# Optimizing an antibody against a bacterial methyltransferase domain-containing protein

Target, a methyltransferase domain-containing protein from Bacteria: MATLEFGEEGARQVERTYATPDVVAQRAQVLALLAPQAGERVLDIGSGPGYLAESIADAVGPTGAVHGLDPSEAMNALAKARCTSRPWVHIQ

Starting antibody, each chain numbered sequentially from its first residue: VH: EVQLLESGGGLVQPGGSLRLSCAASGFTFSEHRMSWVRQAPGKGLEWVSTINEDGNYTYDAESVKGRFTISRDNSKNTLYLQMNSLRAEDTAVYYCAKDEEVLISFRARSVFDPWGQGTLVTVSS VL: QSALTQPRSVSGSPGQSVTISCTGTRSDVGNLNYVSWYQQHPGKAPKVIIYDVSKRPSGVPDRFSGSKSGNTASLTISGLQAEDEADYYCSAIIKYGHLFGGGTKVTVL

Here is the predicted structure of the unmutated complex.
Amino acid sequence: MATLEFGEEGARQVERTYATPDVVAQRAQVLALLAPQAGERVLDIGSGPGYLAESIADAVGPTGAVHGLDPSEAMNALAKARCTSRPWVHIQ
Amino acid sequence: EVQLLESGGGLVQPGGSLRLSCAASGFTFSEHRMSWVRQAPGKGLEWVSTINEDGNYTYDAESVKGRFTISRDNSKNTLYLQMNSLRAEDTAVYYCAKDEEVLISFRARSVFDPWGQGTLVTVSS
Amino acid sequence: QSALTQPRSVSGSPGQSVTISCTGTRSDVGNLNYVSWYQQHPGKAPKVIIYDVSKRPSGVPDRFSGSKSGNTASLTISGLQAEDEADYYCSAIIKYGHLFGGGTKVTVL
Repeated sequence: MATLEFGEEGARQVERTYATPDVVAQRAQVLALLAPQAGERVLDIGSGPGYLAESIADAVGPTGAVHGLDPSEAMNALAKARCTSRPWVHIQ
Repeated sequence: EVQLLESGGGLVQPGGSLRLSCAASGFTFSEHRMSWVRQAPGKGLEWVSTINEDGNYTYDAESVKGRFTISRDNSKNTLYLQMNSLRAEDTAVYYCAKDEEVLISFRARSVFDPWGQGTLVTVSS
Repeated sequence: QSALTQPRSVSGSPGQSVTISCTGTRSDVGNLNYVSWYQQHPGKAPKVIIYDVSKRPSGVPDRFSGSKSGNTASLTISGLQAEDEADYYCSAIIKYGHLFGGGTKVTVL
């Protein structure tokens, strides 16, 4: 599958989409099914602007870790900013 | 083969300071979290402190917070524990332990494997 | 006071089975989803013998087994041998730290 490159404006558009009620509800369902536990180290493939990575990071705590992978540098910049207070999150 | 070798233990008076070292070999040191775990004579194991891979995040047991500082030098494959304001209850064998990552169902978590041989710290007047 | 409660000692004759319990007594340990067990012979460093409740590292005999039910994890040593005489500690990970049980001395009669 080809990876789409996002400019700054495109990345902000995707970030806004991730904050819509339907996407928030879908992410909550994914989080409930994933059920991350304290101390787990979790790989988040396609982490985008970092909303799921942030939620996983809070659940696992600093004894765990989250590694977020996304090919978009613009997405990774948003994810790093979102997760900056959680040094156990690693965005690539 | 993974090896961990602690040093720097000894006798110190209450209120004093001591710095422990743990020399690591047999693995890529900078890719692993490292921990100190202690054991008072005749007592059980107590986790002390953990440092992440690049050394930019640490977390400590409440009993040592503010007095002990874990650190690492990845260029020397060495873990440290700076112990200040030592108390009699800090008397223990101090073990260095490697965080071993275990992958289970798209998740990984850590276990302490292996441990060093330990170094004795005695805090006594 | 320990967040993980273990019996102080258990004993068995060679060839028998012994079981060590580890019960979580605090809310932050949850249901002990990722309990590890460590064996320690006198004067030696601890060694992991069970991780993730029931899994054995390479080189650990299959007579060591782990399980859990609710907030209690169990280590069972079947076919007890003299070399199994040691202290055994359960361990759990919480968000901001690591916990050990108080330890159980296994005596081989």

Every structure and every binding effect described here is computed; none of these proteins has been made or tested in the laboratory.

1. What happens when G97 of VL, in CDR-L3, is replaced by glutamate, giving G97E? The predicted effect is negative, so the starting antibody remains the parent. G97 makes only slight contact with the target's T63. The model cannot place E97 with confidence, so its new contacts are unknown. One plausible reason is size: glycine has no side chain, and glutamate brings a long, charged one into a spot that had held almost nothing.

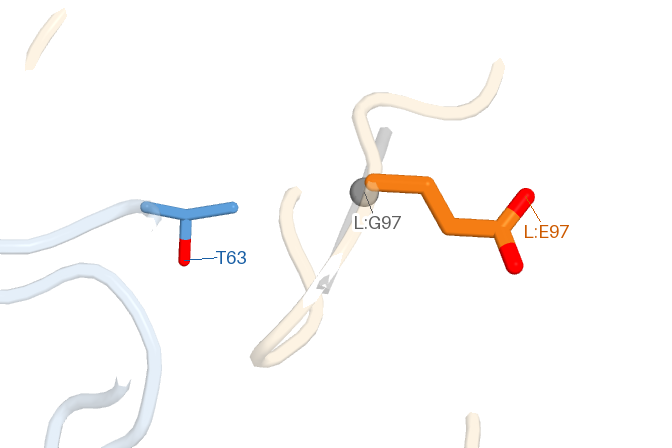
VL G97E near the target's T63, with the old side chain in gray, the new one in orange and the target residue in blue. Dashes in these pictures mark polar contacts in a single prediction; the text goes by what most predictions agree on, which may be fewer bonds.

2. Can two VL loops be altered together, with N33S in CDR-L1 and I93H in CDR-L3? For this double mutant the predicted effect is again negative, and the parent is unchanged. In the parent, N33 hydrogen-bonds to the target's Q37, while I93 packs against the target's G39 and T63. Neither S33 nor H93 is placed confidently. Serine is shorter than asparagine, and histidine is more polar than isoleucine, so either contact may have weakened; the pair does not show which substitution matters more.

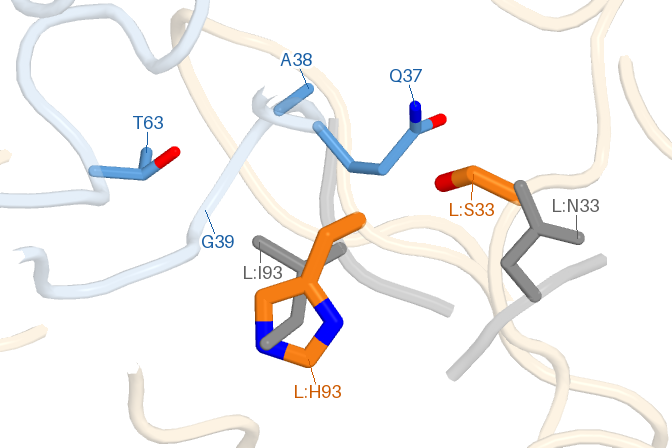
VL N33S/I93H, shown with the target's Q37, A38, G39 and T63.

3. What if CDR-H3 of VH loses two acidic residues at once, through D99A/E101K? The predicted effect is neutral, and the parent stays in place. D99 only grazes the target's R41, and A99 has no steady contact. The change at 101 looks more serious: E101 packs on R41 and forms a salt bridge with it, whereas K101, carrying the same positive charge as R41, scarcely meets it. VH A108 also loses its backbone hydrogen bond with R41. Small packing gains by VH Y59 on the target's P62 and by VL K95 on its A38 may offset some of this, but the contacts alone don't explain why the mutant holds level.

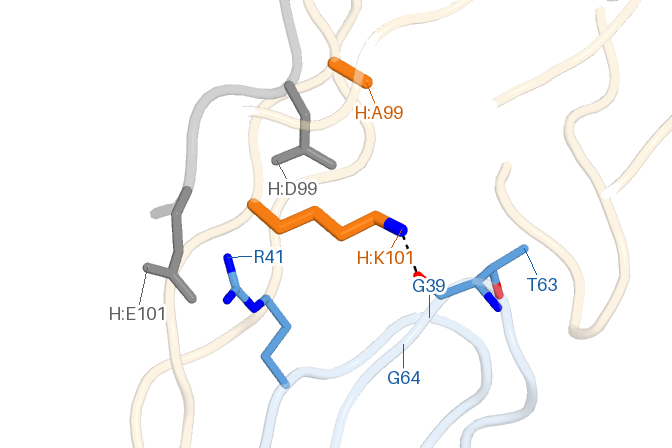
VH D99A/E101K, shown with the target's G39, R41, T63 and G64.

4. And if only VH position 99 changes, to the similarly sized but uncharged asparagine, as D99N? Here the predicted effect is strongly positive, and this mutant becomes the parent. The contacts give little hint of so large a gain. N99 touches nothing steadily, just as D99 did little beyond brushing the target's R41. Elsewhere, VH Y57 gains a hydrogen bond to the backbone of the target's P62 and VH Y59 packs on P62, while VH R33 loses its hydrogen bonds to the backbone of P62 and G64. Because the substitution stands alone, the predicted benefit belongs to it, even though its cause is unclear.

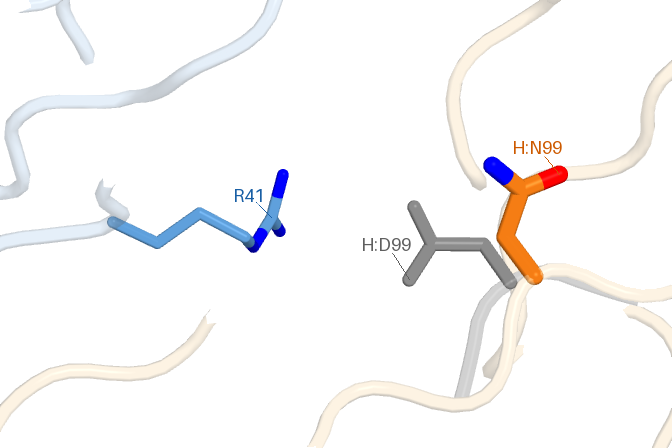
VH D99N beside the target's R41.

5. How does the new parent respond to Y57F in CDR-H2 of VH combined with S110E in CDR-H3? The predicted effect is positive, and the double mutant becomes the parent. Y57 hydrogen-bonds to the backbone of the target's P62 and packs on P87 and W88. F57 gives up the hydrogen bond but packs on all three residues. S110 has no steady contact, whereas E110 packs on the target's R41 and forms a salt bridge with it. Opposite charges meeting at R41 probably help, though the two substitutions were not tested separately.

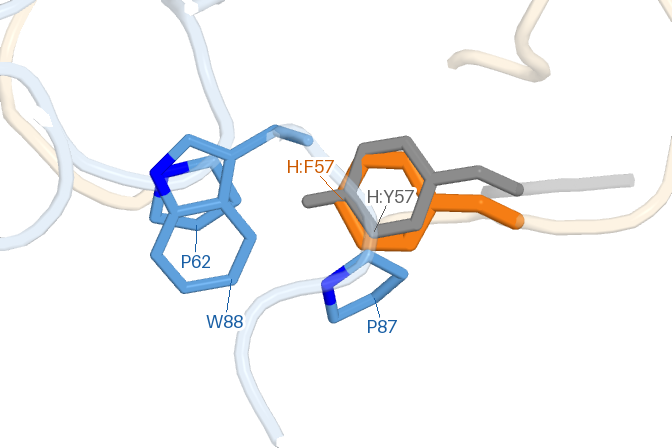
VH Y57F, shown with the target's P62, P87 and W88.

6. Does VH tolerate Y59E in CDR-H2 together with E101N in CDR-H3? The predicted effect is strongly negative, and the parent is kept. Y59 packs on the target's P62 and T63, while E59 keeps only the contact with P62. At 101, the salt bridge with the target's R41 gives way to a hydrogen bond, although N101 still packs there. The likely cost is the loss of an aromatic surface at one position and of a favorable charge at the other, in proportions this pair cannot reveal.

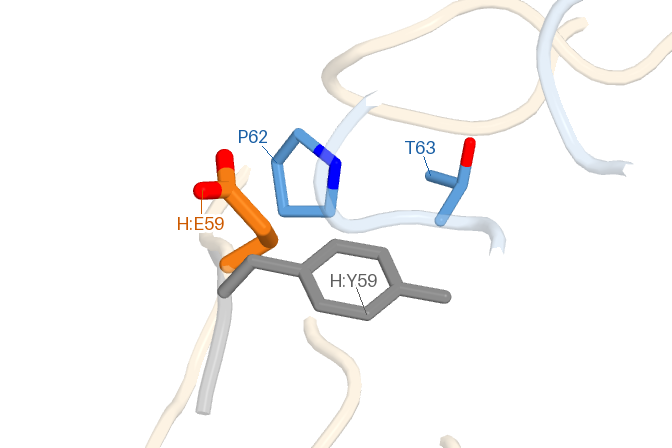
VH Y59E, shown with the target's P62 and T63.

7. What follows when two arginines in CDR-H3 of VH are removed, as R107I/R109G? This mutant also has a strongly negative predicted effect, leaving the parent as it was. R107 hydrogen-bonds to the backbone of the target's L34 and A35 and forms a salt bridge with its E40. I107 merely packs on E40. R109 makes only light contact with the target, and so does G109, so the visible losses centre on 107, where isoleucine can supply neither the charge nor the hydrogen bonds. The salt bridge between VH E53 and the target's R41 disappears as well.

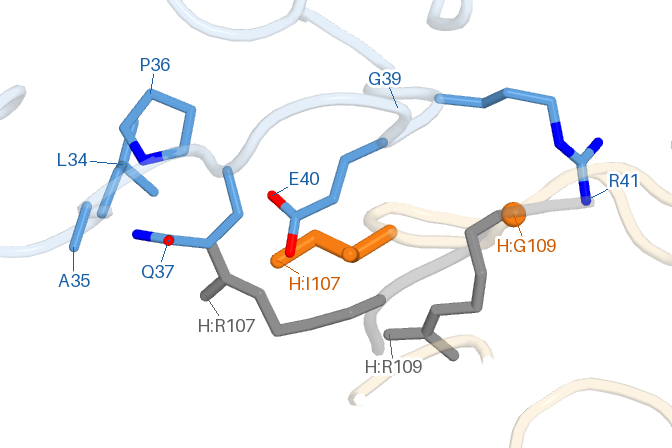
VH R107I/R109G, shown with the target's L34, A35, P36, Q37, G39, E40 and R41.

8. Would a gentler change at the same position, R107K in VH, work alongside I94L in CDR-L3 of VL? The predicted effect is neutral, and the parent does not change. K107 retains the hydrogen bonds to the backbone of the target's L34 and A35 and the salt bridge with E40, which fits lysine's positive charge. At VL 94, the contact is a hydrogen bond from the residue's own backbone to the target's T63, and it survives the swap from isoleucine to leucine.

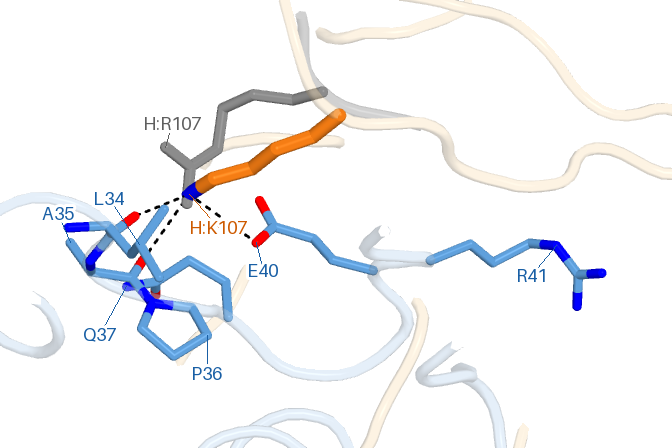
VH R107K, shown with the target's L34, A35, P36, Q37, E40 and R41.

9. Can both chains be trimmed slightly, with A108G in CDR-H3 of VH and Y34F in CDR-L1 of VL? Again the predicted effect is neutral, so the parent carries on. G108 preserves the backbone hydrogen bond with the target's R41. F34 loses the hydrogen bond that Y34 makes to the target's E40 but still packs on Q37 and E40. The retained aromatic ring may be enough to hold this contact, although a small cost could be hidden by the partner substitution.

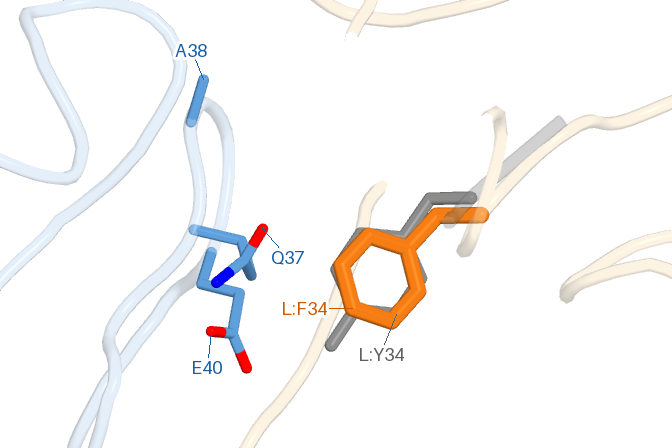
VL Y34F, shown with the target's Q37, A38 and E40.

10. Is bigger better in VH, with F57W in CDR-H2 and A108M in CDR-H3? The predicted effect is negative, and the parent remains. The listed contacts do not explain this. W57 packs on the same target residues as F57, namely P62, P87 and W88, while M108 keeps the backbone hydrogen bond with R41 and even adds packing on it. Perhaps the extra bulk fits poorly at one position or both, but the contacts cannot confirm that.

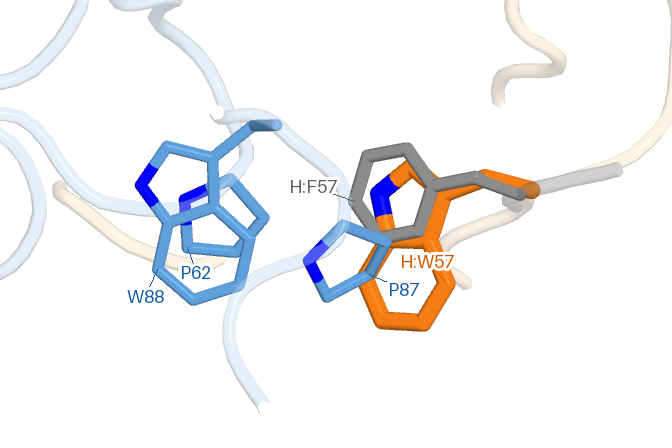
VH F57W, shown with the target's P62, P87 and W88.

11. What does asparagine do at two VH positions, in Y59N of CDR-H2 and A108N of CDR-H3? It brings a negative predicted effect, and the parent is retained. N59 hardly meets the target's P62 and T63, on which Y59 packs. N108 maintains the backbone hydrogen bond with R41. The clearest loss is therefore at 59, where a small polar side chain replaces a broad aromatic one, but A108N may contribute too.

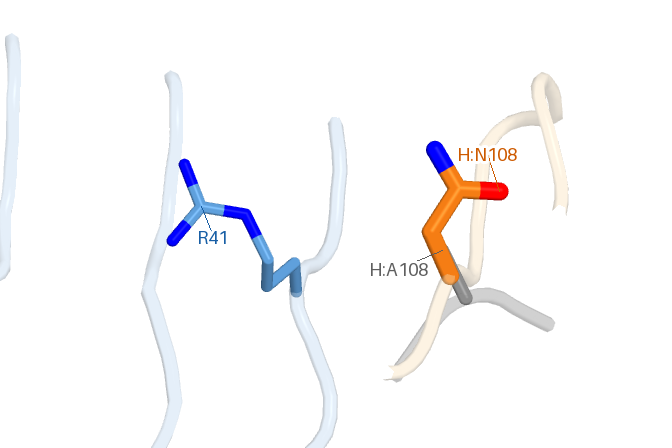
VH A108N beside the target's R41.

12. What if two aromatic residues are replaced, through F57L in CDR-H2 of VH and Y34E in CDR-L1 of VL? The predicted effect is negative, and the parent stands. L57 still packs on the target's P62, P87 and W88. E34, by contrast, has no steady contact, whereas Y34 packs on the target's Q37 and E40 and hydrogen-bonds to E40. Repulsion between two acidic side chains is a likely reason for the lost contact, though the pairing leaves the share owed to F57L open.

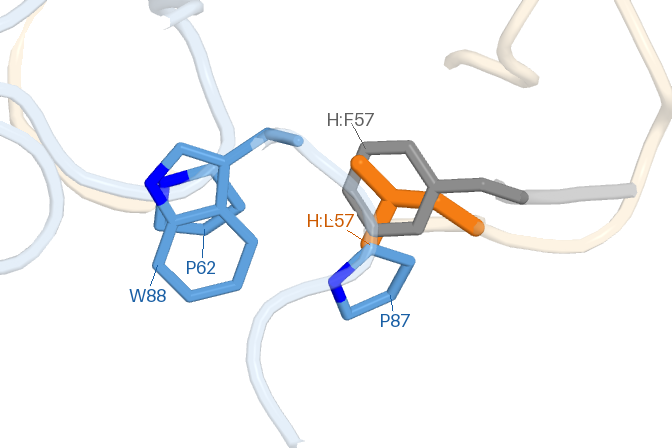
VH F57L, shown with the target's P62, P87 and W88.

13. How does CDR-H3 of VH fare with S105G/R109I? The predicted effect is positive, and this mutant becomes the parent. Position 105 has no steady target contact before or after. R109 only skims the target's G39, E40 and R41, while I109 packs on E40. VH R107 also gains packing on the target's V42, and VL Y34 loses its packing on Q37. The firmer contact at 109 may help, but a contribution from S105G cannot be excluded.

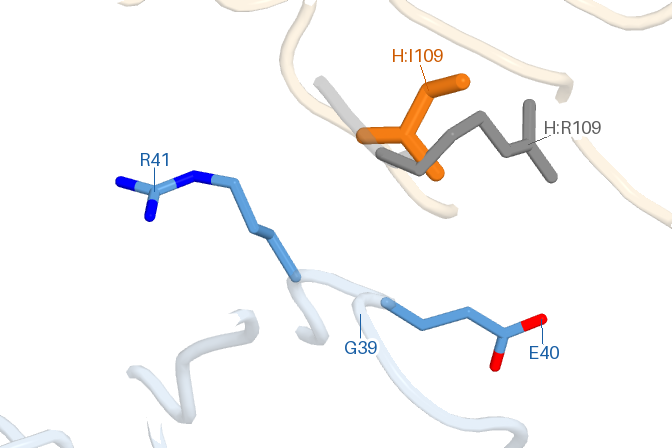
VH R109I, shown with the target's G39, E40 and R41.

14. Can the new parent accept a glutamate in each chain, A108E in CDR-H3 of VH and G97E in CDR-L3 of VL? The predicted effect is strongly negative, and the parent is kept. Neither glutamate is placed with confidence, so the fate of A108's backbone hydrogen bond with the target's R41 is uncertain. G97E was already unfavorable on its own in the starting antibody, and may be so here. How much A108E adds is unresolved.

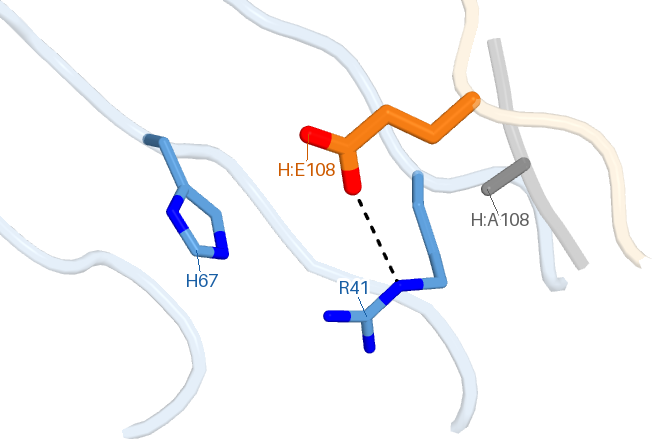
VH A108E, shown with the target's R41 and H67.

15. Does CDR-L3 of VL need a side chain at position 94, or will I94G do? The predicted effect is neutral, and the parent is unchanged. G94 keeps the backbone hydrogen bond to the target's T63, and the only listed loss is VH R107's packing on V42. Since the persistent contact comes from the backbone, the isoleucine side chain probably matters little.

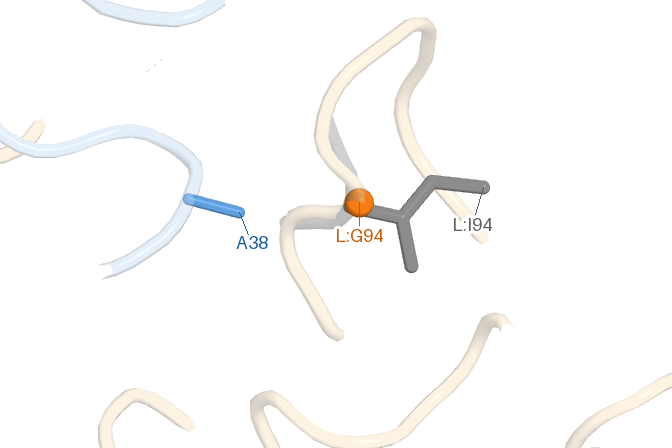
VL I94G, shown with the target's A38.

The best design overall is the mutant from the thirteenth trial, which carries Y57F/D99N/S105G/R109I/S110E in VH and an unchanged VL. Its predicted effect relative to the starting antibody is strongly positive.

Best design: VH: EVQLLESGGGLVQPGGSLRLSCAASGFTFSEHRMSWVRQAPGKGLEWVSTINEDGNFTYDAESVKGRFTISRDNSKNTLYLQMNSLRAEDTAVYYCAKNEEVLIGFRAIEVFDPWGQGTLVTVSS VL: QSALTQPRSVSGSPGQSVTISCTGTRSDVGNLNYVSWYQQHPGKAPKVIIYDVSKRPSGVPDRFSGSKSGNTASLTISGLQAEDEADYYCSAIIKYGHLFGGGTKVTVL

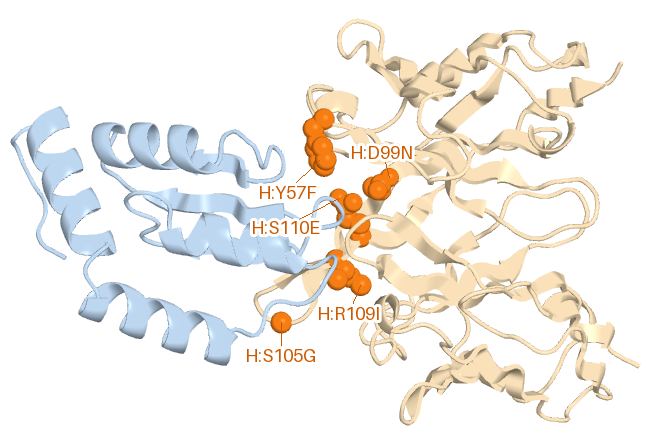
The whole final complex, with the target in pale blue, the antibody in pale orange and the side chains that differ from the start as orange spheres.

What does this target want from a binder? The predictions favor matching its charges. Its R41 is met by acidic side chains at VH 53, 101 and 110, and its E40 by a basic one at VH 107, where lysine does about as well as arginine but isoleucine appears in a strongly unfavorable pair. They also favor an aromatic residue at VH 59, against P62 and T63, since both replacements there came in unfavorable pairs. Phenylalanine is the best choice seen at VH 57, against P62, P87 and W88, though tryptophan and leucine were tested only with partners. At VL 34 an aromatic ring looks suitable and glutamate doubtful.

Some positions ask for restraint. At VH 108, alanine or glycine seems safest, as larger residues appeared only in unfavorable pairs. Glutamate at VL 97 is best avoided, and asparagine is preferred to aspartate at VH 99 for reasons the contacts leave open. Isoleucine at VH 109 is promising, but was seen only with S105G. VL 94 is permissive because its backbone makes the lasting contact, while VL 33 and 93 are better left alone until each is tested separately.